User: The target is the nucleoid-associated protein MYPE8070 from Mycoplasmoidaceae.

Target sequence: MNMQKMLQQAKALQSKMEKKIKEFEQEEFEFVYQKSITIQIKGNYEIIKMDINKELIDPEDKTMLEEMISEAINEAISAITEEKEKITKGAMPF

Starting minibinder: SKTFLEQFKEIVENYVKNALEIIRDAKENGKPLTEEEEEFIAIVKTLAKEYLKMAREAAEAEANQ

Folding the sequences together gives this model.
Amino acid sequence: MNMQKMLQQAKALQSKMEKKIKEFEQEEFEFVYQKSITIQIKGNYEIIKMDINKELIDPEDKTMLEEMISEAINEAISAITEEKEKITKGAMPF
Amino acid sequence: SKTFLEQFKEIVENYVKNALEIIRDAKENGKPLTEEEEEFIAIVKTLAKEYLKMAREAAEAEANQ
């Protein structure tokens, strides 16, 4: 592969990845955990809003709520990370 | 079969190999890099940084599960 062909392929990959990543980072996602916690979060992991079903709020069981919130956030982060991989794969030149 | 991250790693490694060969040849011949060669090397650095960022994020996601 000659230098100009390598440069063109590298430029195409860089340009596609930069564009896709920028678009993804501003994209908003909604995750619903067990019908009880809704998280609106951007592709850059910025949490925009968290809505917790009032019925989960029990002063006598603070620990369960804390665990559900933690799990909901971790699942949202994992889902966004997986979706980012799909976006960057689509930026490949072939 | 290979994962996406493994495939991306192989592509970036090939670009890094080519970039290092270009640098070595310029040094051995006492010649400056051309503008195209400099641009290619800069892009390779950016791609390598992006690979490392994605690898770190994948490792962090795995550790949190």
């Amino acid at each position: 592969m000659n230098m100009q062909k390598m440069l063109q392929q590298a430029k195409a990959l860089q340009s596609k990845m930069e564009k896709k990543i920028k678009e993804f980072e501003q994209e908003e996602f909604e995750f619903v955990y067990q019908k009880s916690i809704t998280i609106q979060i951007k592709g850059n992991y910025e949490i925009i809003k968290m809505d917790i079903n009032k019925e989960l709020i029990d002063p006598e069981d603070k620990t369960m709520l804390e665990e559900m919130i933690s799990e909901a956030i971790n699942e949202a982060i994992s889902a966004i990370t997986e979706e980012k991989e799909k976006i960057t794969k689509g930026a490949m030149p072939f | 079969s290979k994962t996406f991250l493994e495939q991306f790693k192989e592509i970036v490694e090939n670009y890094v190999k080519n970039a290092l060969e270009i640098i070595r040849d310029a040094k051995e011949n006492g010649k400056p890099l051309t503008e195209e060669e400099e641009e290619f090397i800069a892009i390779v650095k950016t791609l390598a940084k992006e690979y490392l960022k994605m690898a770190r994020e994948a490792a962090e996601a795995e550790a949190n599960q």

All structures and binding outcomes here are predictions, without experimental support.

I need a binder at least as good as the starting design. Does F40I/Q65M clear that bar?

Expert: No, it is predicted to fall short. The binder trades an aromatic ring in helix 2 for a branched side chain, and its terminal glutamine for methionine. Neither design docks reliably, so contacts cannot explain the result.

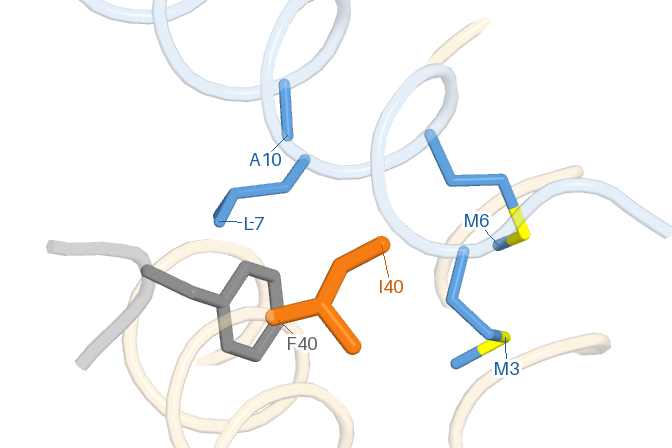
F40I near target Met3, Met6, Leu7 and Ala10, with the old side chain gray, the new one orange and target residues blue. Here and below, any dashes link polar atoms that lie close in one sampled model; the text goes by what most predictions agree on, which may be fewer bonds.

User: Does F4R/F8Y/I11M/E57R make a better or a worse binder?

Expert: A worse one, by prediction. Helix 1 becomes more polar and a charge reverses in helix 2, but there is again no dependable complex to interpret.

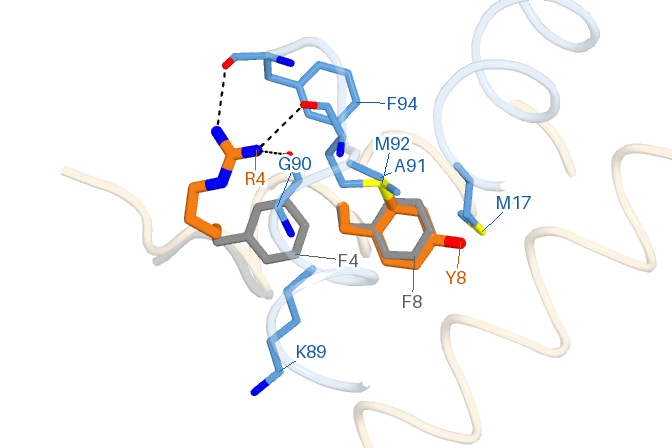
F4R/F8Y near target Met17, Met92 and Phe94, with the old binder laid onto the new pose.

User: True or false: N29S/N64H would boost affinity.

Expert: True, predicted affinity goes up, and this becomes the current lead. A credible complex emerges, with binder His64 resting against target Asn74 and forming a hydrogen bond involving the backbone. Binder Ser29 makes no lasting contact, though either mutation could contribute.

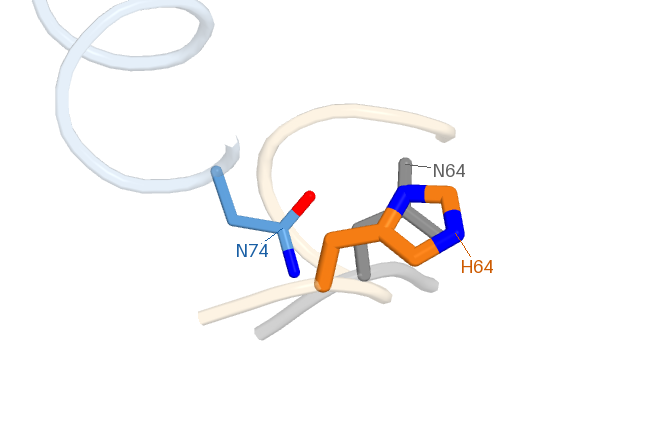
N64H beside target Asn74.

User: Is binding worse or better with K17S/I43V?

Expert: Far worse in the prediction, with no reliable docking. Binder Ile43 sits against target Ala10, Lys11 and Gln14, while binder Lys17 has no steady partner. Serine and valine both favor helices less than the residues they replace, so the fold may suffer, but this step cannot separate them.

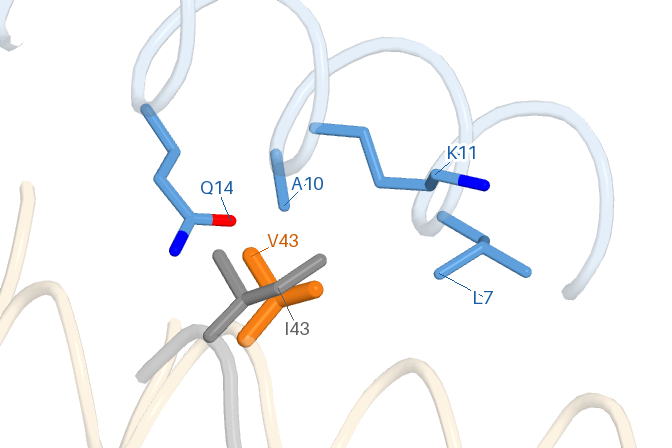
I43V among target Leu7, Ala10, Lys11 and Gln14.

User: Is T46S/E57D at least as good as the current lead?

Expert: Yes, it is predicted to match it, though neither mutation is carried forward. Binder Thr46 only grazes target Gln14 and Glu18, whereas serine hydrogen-bonds to that glutamine. The binder's shorter Asp57 keeps the salt bridge to target Lys84 but loses target Tyr45. Gain and loss may cancel.

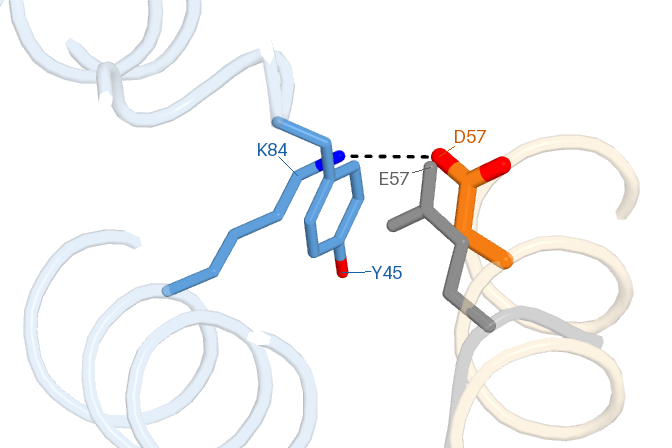
E57D with target Tyr45 and Lys84.

User: Does E36D/E57L improve or worsen the binder?

Expert: It worsens predicted binding, leaving the placement uncertain. In the current lead, binder Glu36 hydrogen-bonds to target Gln4 and touches target Leu7, while binder Glu57 pairs with target Lys84. Aspartate may lack the reach, and leucine cannot form a salt bridge.

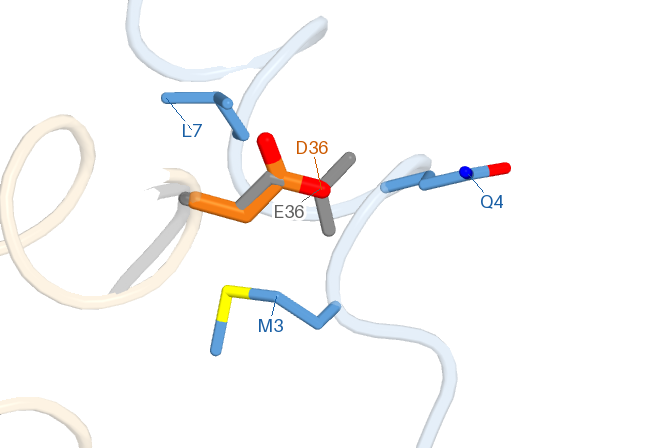
E36D laid onto the earlier pose, near target Met3, Gln4 and Leu7.

User: True or false: I11Q/L47V would raise affinity.

Expert: False; predicted affinity drops sharply, and no convincing complex remains. Binder Ile11 lies against target Met92 and Phe94, and binder Leu47 against target Leu13 and Gln14. A polar amide and a shorter side chain probably serve these largely greasy patches poorly.

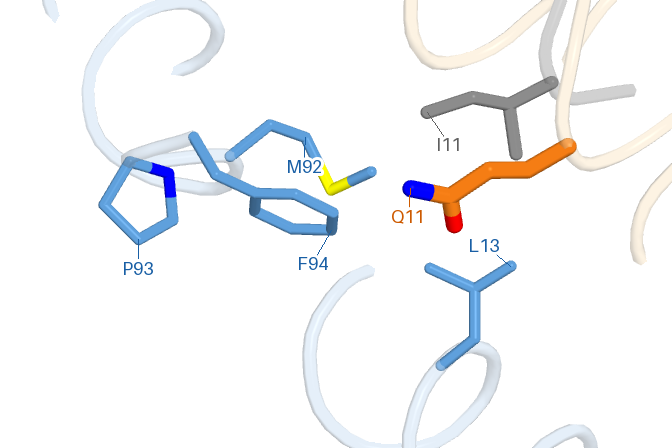
I11Q near target Leu13, Met92, Pro93 and Phe94.

User: Is binding worse or better with N18I/L47W?

Expert: Much worse, as modelled, without a settled placement. Isoleucine replaces the binder's polar Asn18, which touches target Met6. Tryptophan may be too bulky where binder Leu47 meets target Leu13 and Gln14, although neither mutation is tested alone.

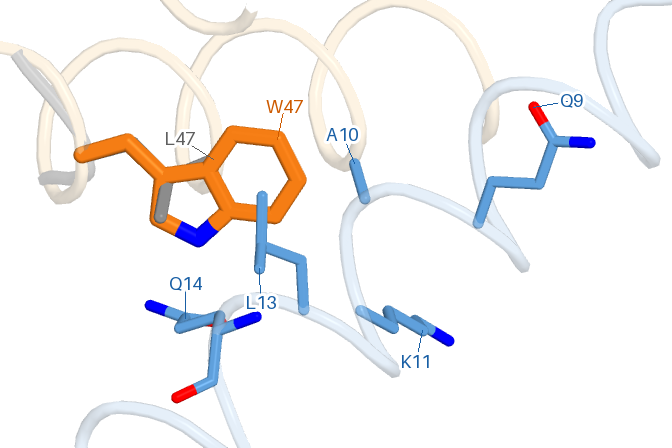
L47W laid onto the earlier pose, near target Ala10, Leu13 and Gln14.

User: Does F4R/N18K at least match the current lead?

Expert: No, it falls short in the prediction, and docking becomes uncertain. Binder Phe4 nestles among target Glu85, Thr88, Lys89 and Met92, and arginine may be a poor substitute for its ring. Lysine also puts a charge where binder Asn18 meets the target's nonpolar Met6.

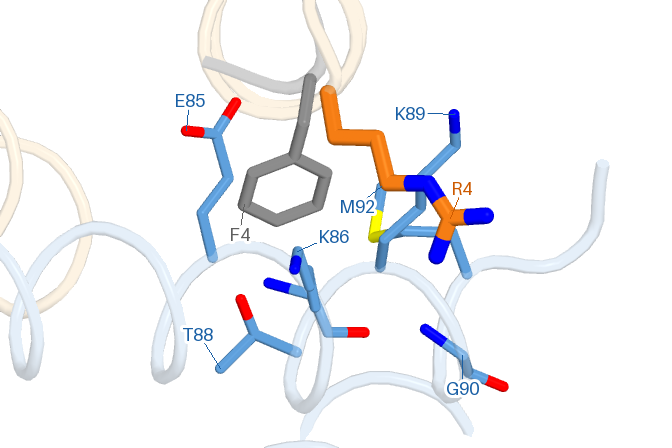
F4R laid onto the earlier pose, near target Glu85, Thr88, Lys89 and Met92.

User: Does N18D/I22V/I43V/E50M give a better or a worse binder?

Expert: A better one, by prediction, and it becomes the current lead. Where binder Glu50 touches target Ile21, methionine instead lies against target Met17 and Glu18, plausibly extending the hydrophobic interface. Binder Thr46 also settles against target Gln14.

Binder Asp18 keeps target Met6, while binder Val22 largely withdraws from target Met3. Binder Val43 retains target Ala10, Lys11 and Gln14, so valine is acceptable in this combination. No single mutation can take the credit.

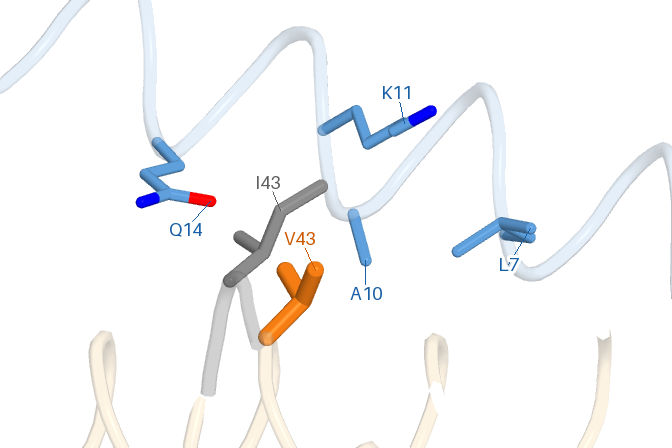
I43V beside target Leu7, Ala10, Lys11 and Gln14.

User: True or false: F4S/F8H would strengthen binding.

Expert: False; computed affinity goes down, with no trustworthy complex. The binder's Phe4 and Phe8 both touch target Met17 and Met92, bridging a helix and a loop. Smaller, more polar residues probably cover those methionines less well.

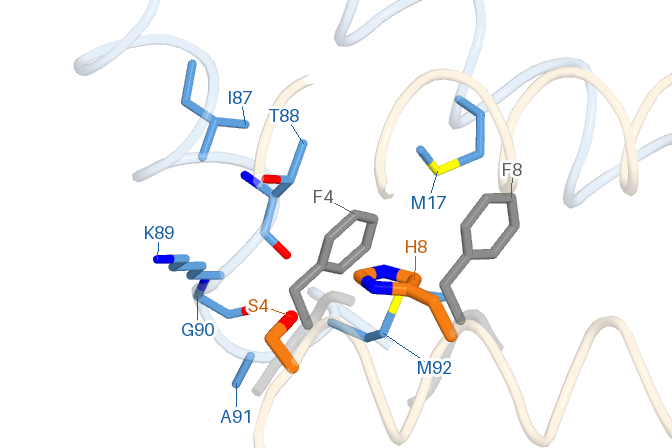
F4S/F8H laid onto the earlier pose, near target Met17, Thr88 and Met92.

User: Is binding worse or better with Q7R/F8W/E37A/F40S?

Expert: Far worse in the model, which finds no clear docking. Binder Gln7 and Phe8 touch target Met92, binder Glu37 touches target Met3, and binder Phe40 covers target Met3, Met6, Leu7 and Ala10. Serine may leave that hydrophobic patch bare and tryptophan may crowd its site, but the effects are entangled.

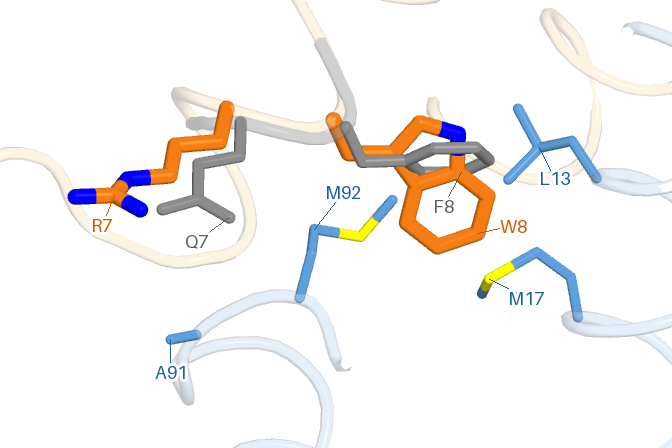
Q7R/F8W laid onto the earlier pose, near target Leu13, Met17, Ala91 and Met92.

User: Does V16A/E38K clear the bar set by the current lead?

Expert: Yes, it is predicted to surpass it by far, and both mutations are kept. Neither position contacts the target steadily, before or after. Elsewhere, binder Phe4 gains target Ile87 and binder Tyr15 gains target Leu13, while binder Ile11 loses target Phe94 and binder Glu62 nears the target's like-charged Glu85. Alanine may stabilize helix 1, and lysine may ease repulsion in a glutamate-rich stretch of helix 2. The contacts alone do not explain so large a gain.

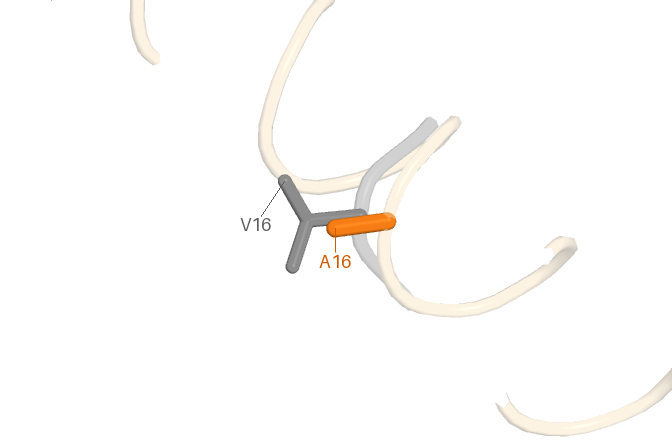
V16A, with no target residue close enough to draw.

User: Does L5K/V43M make the binder better or worse?

Expert: Much worse, as predicted, with its placement now in doubt. Binder Leu5 bonds to target Thr88 backbone to backbone, which lysine could in principle preserve. Methionine may be too long where binder Val43 fits against target Ala10, Lys11 and Gln14, though either mutation could be responsible.

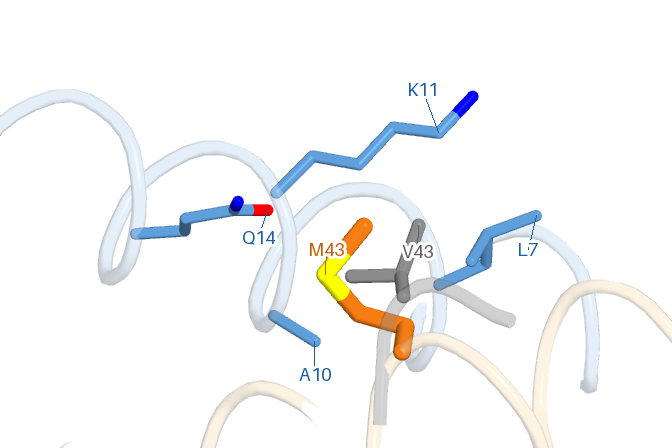
V43M among target Leu7, Ala10, Lys11 and Gln14.

User: True or false: T3H/F40M would boost affinity.

Expert: False; expected affinity falls. Binder Met40 keeps the ring's partners, but binder His3 loses threonine's contact with target Lys89. Binder Phe4 shifts toward target Glu85 and Lys89, giving up target Met17, Ile87 and a backbone hydrogen bond to Gly90. That rearrangement may account for the decline.

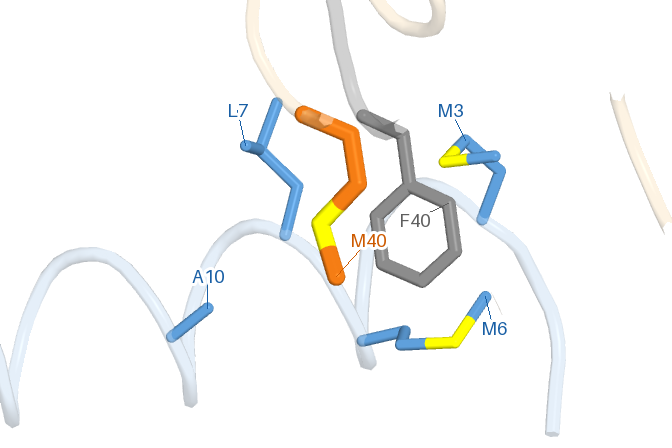
F40M against target Met3, Met6, Leu7 and Ala10.

User: Is binding worse or better with F4L/E57D?

Expert: Worse, by prediction. Binder Leu4 keeps target Thr88, Gly90 and Met92 but trades target Met17, Ile87 and Pro93 for Lys20 and Ala91. Binder Ile11 also loses target Met92. Binder Asp57 retains the salt bridge to target Lys84, so the missing ring is the likelier cause, though it is not isolated.

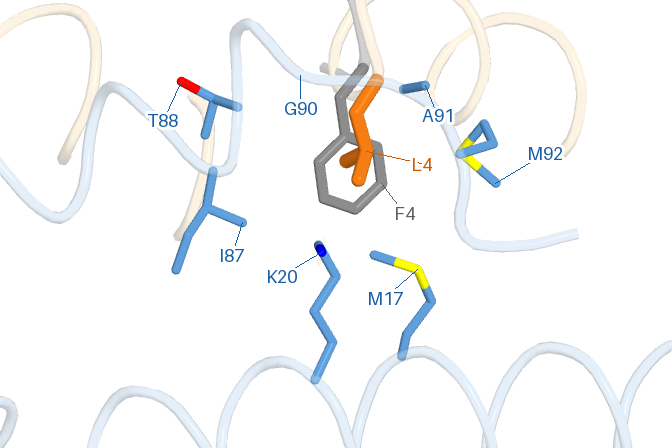
F4L near target Met17, Lys20, Ile87, Thr88 and Met92.

User: Which design is best overall?

Expert: The one combining V16A/N18D/I22V/N29S/E38K/I43V/E50M/N64H. It is predicted to bind far better than the start, with a confidently modelled interface.

Final sequence: SKTFLEQFKEIVENYAKDALEVIRDAKESGKPLTEEEKEFIAVVKTLAKMYLKMAREAAEAEAHQ

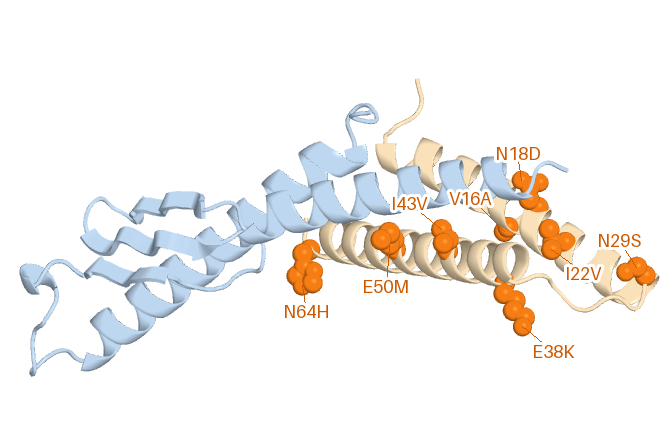
The final complex, with the target pale blue, the binder pale orange and side chains that differ from the start as orange spheres.

User: What does this target want from a binder?

Expert: The predictions favor a hydrophobic face spanning both binder helices. On helix 1, that means phenylalanines at 4 and 8 plus Ile11, covering target Leu13, Met17 and Met92. On helix 2, it means Phe40 over the target's Met3-to-Ala10 patch, a compact valine or isoleucine at 43, Leu47 against target Leu13, and Met50 against target Met17.

At the edges, they favor backbone hydrogen bonds from binder positions 4 and 5 to target Gly90 and Thr88, and an acidic residue at 57 for target Lys84. Away from the interface, they favor binder Ala16 and Lys38 together.

Because the mutations come in groups, the cautions are tentative: avoid shrinking or charging binder Phe4, making positions 8, 11 or 40 polar, lengthening 43, or resizing Leu47.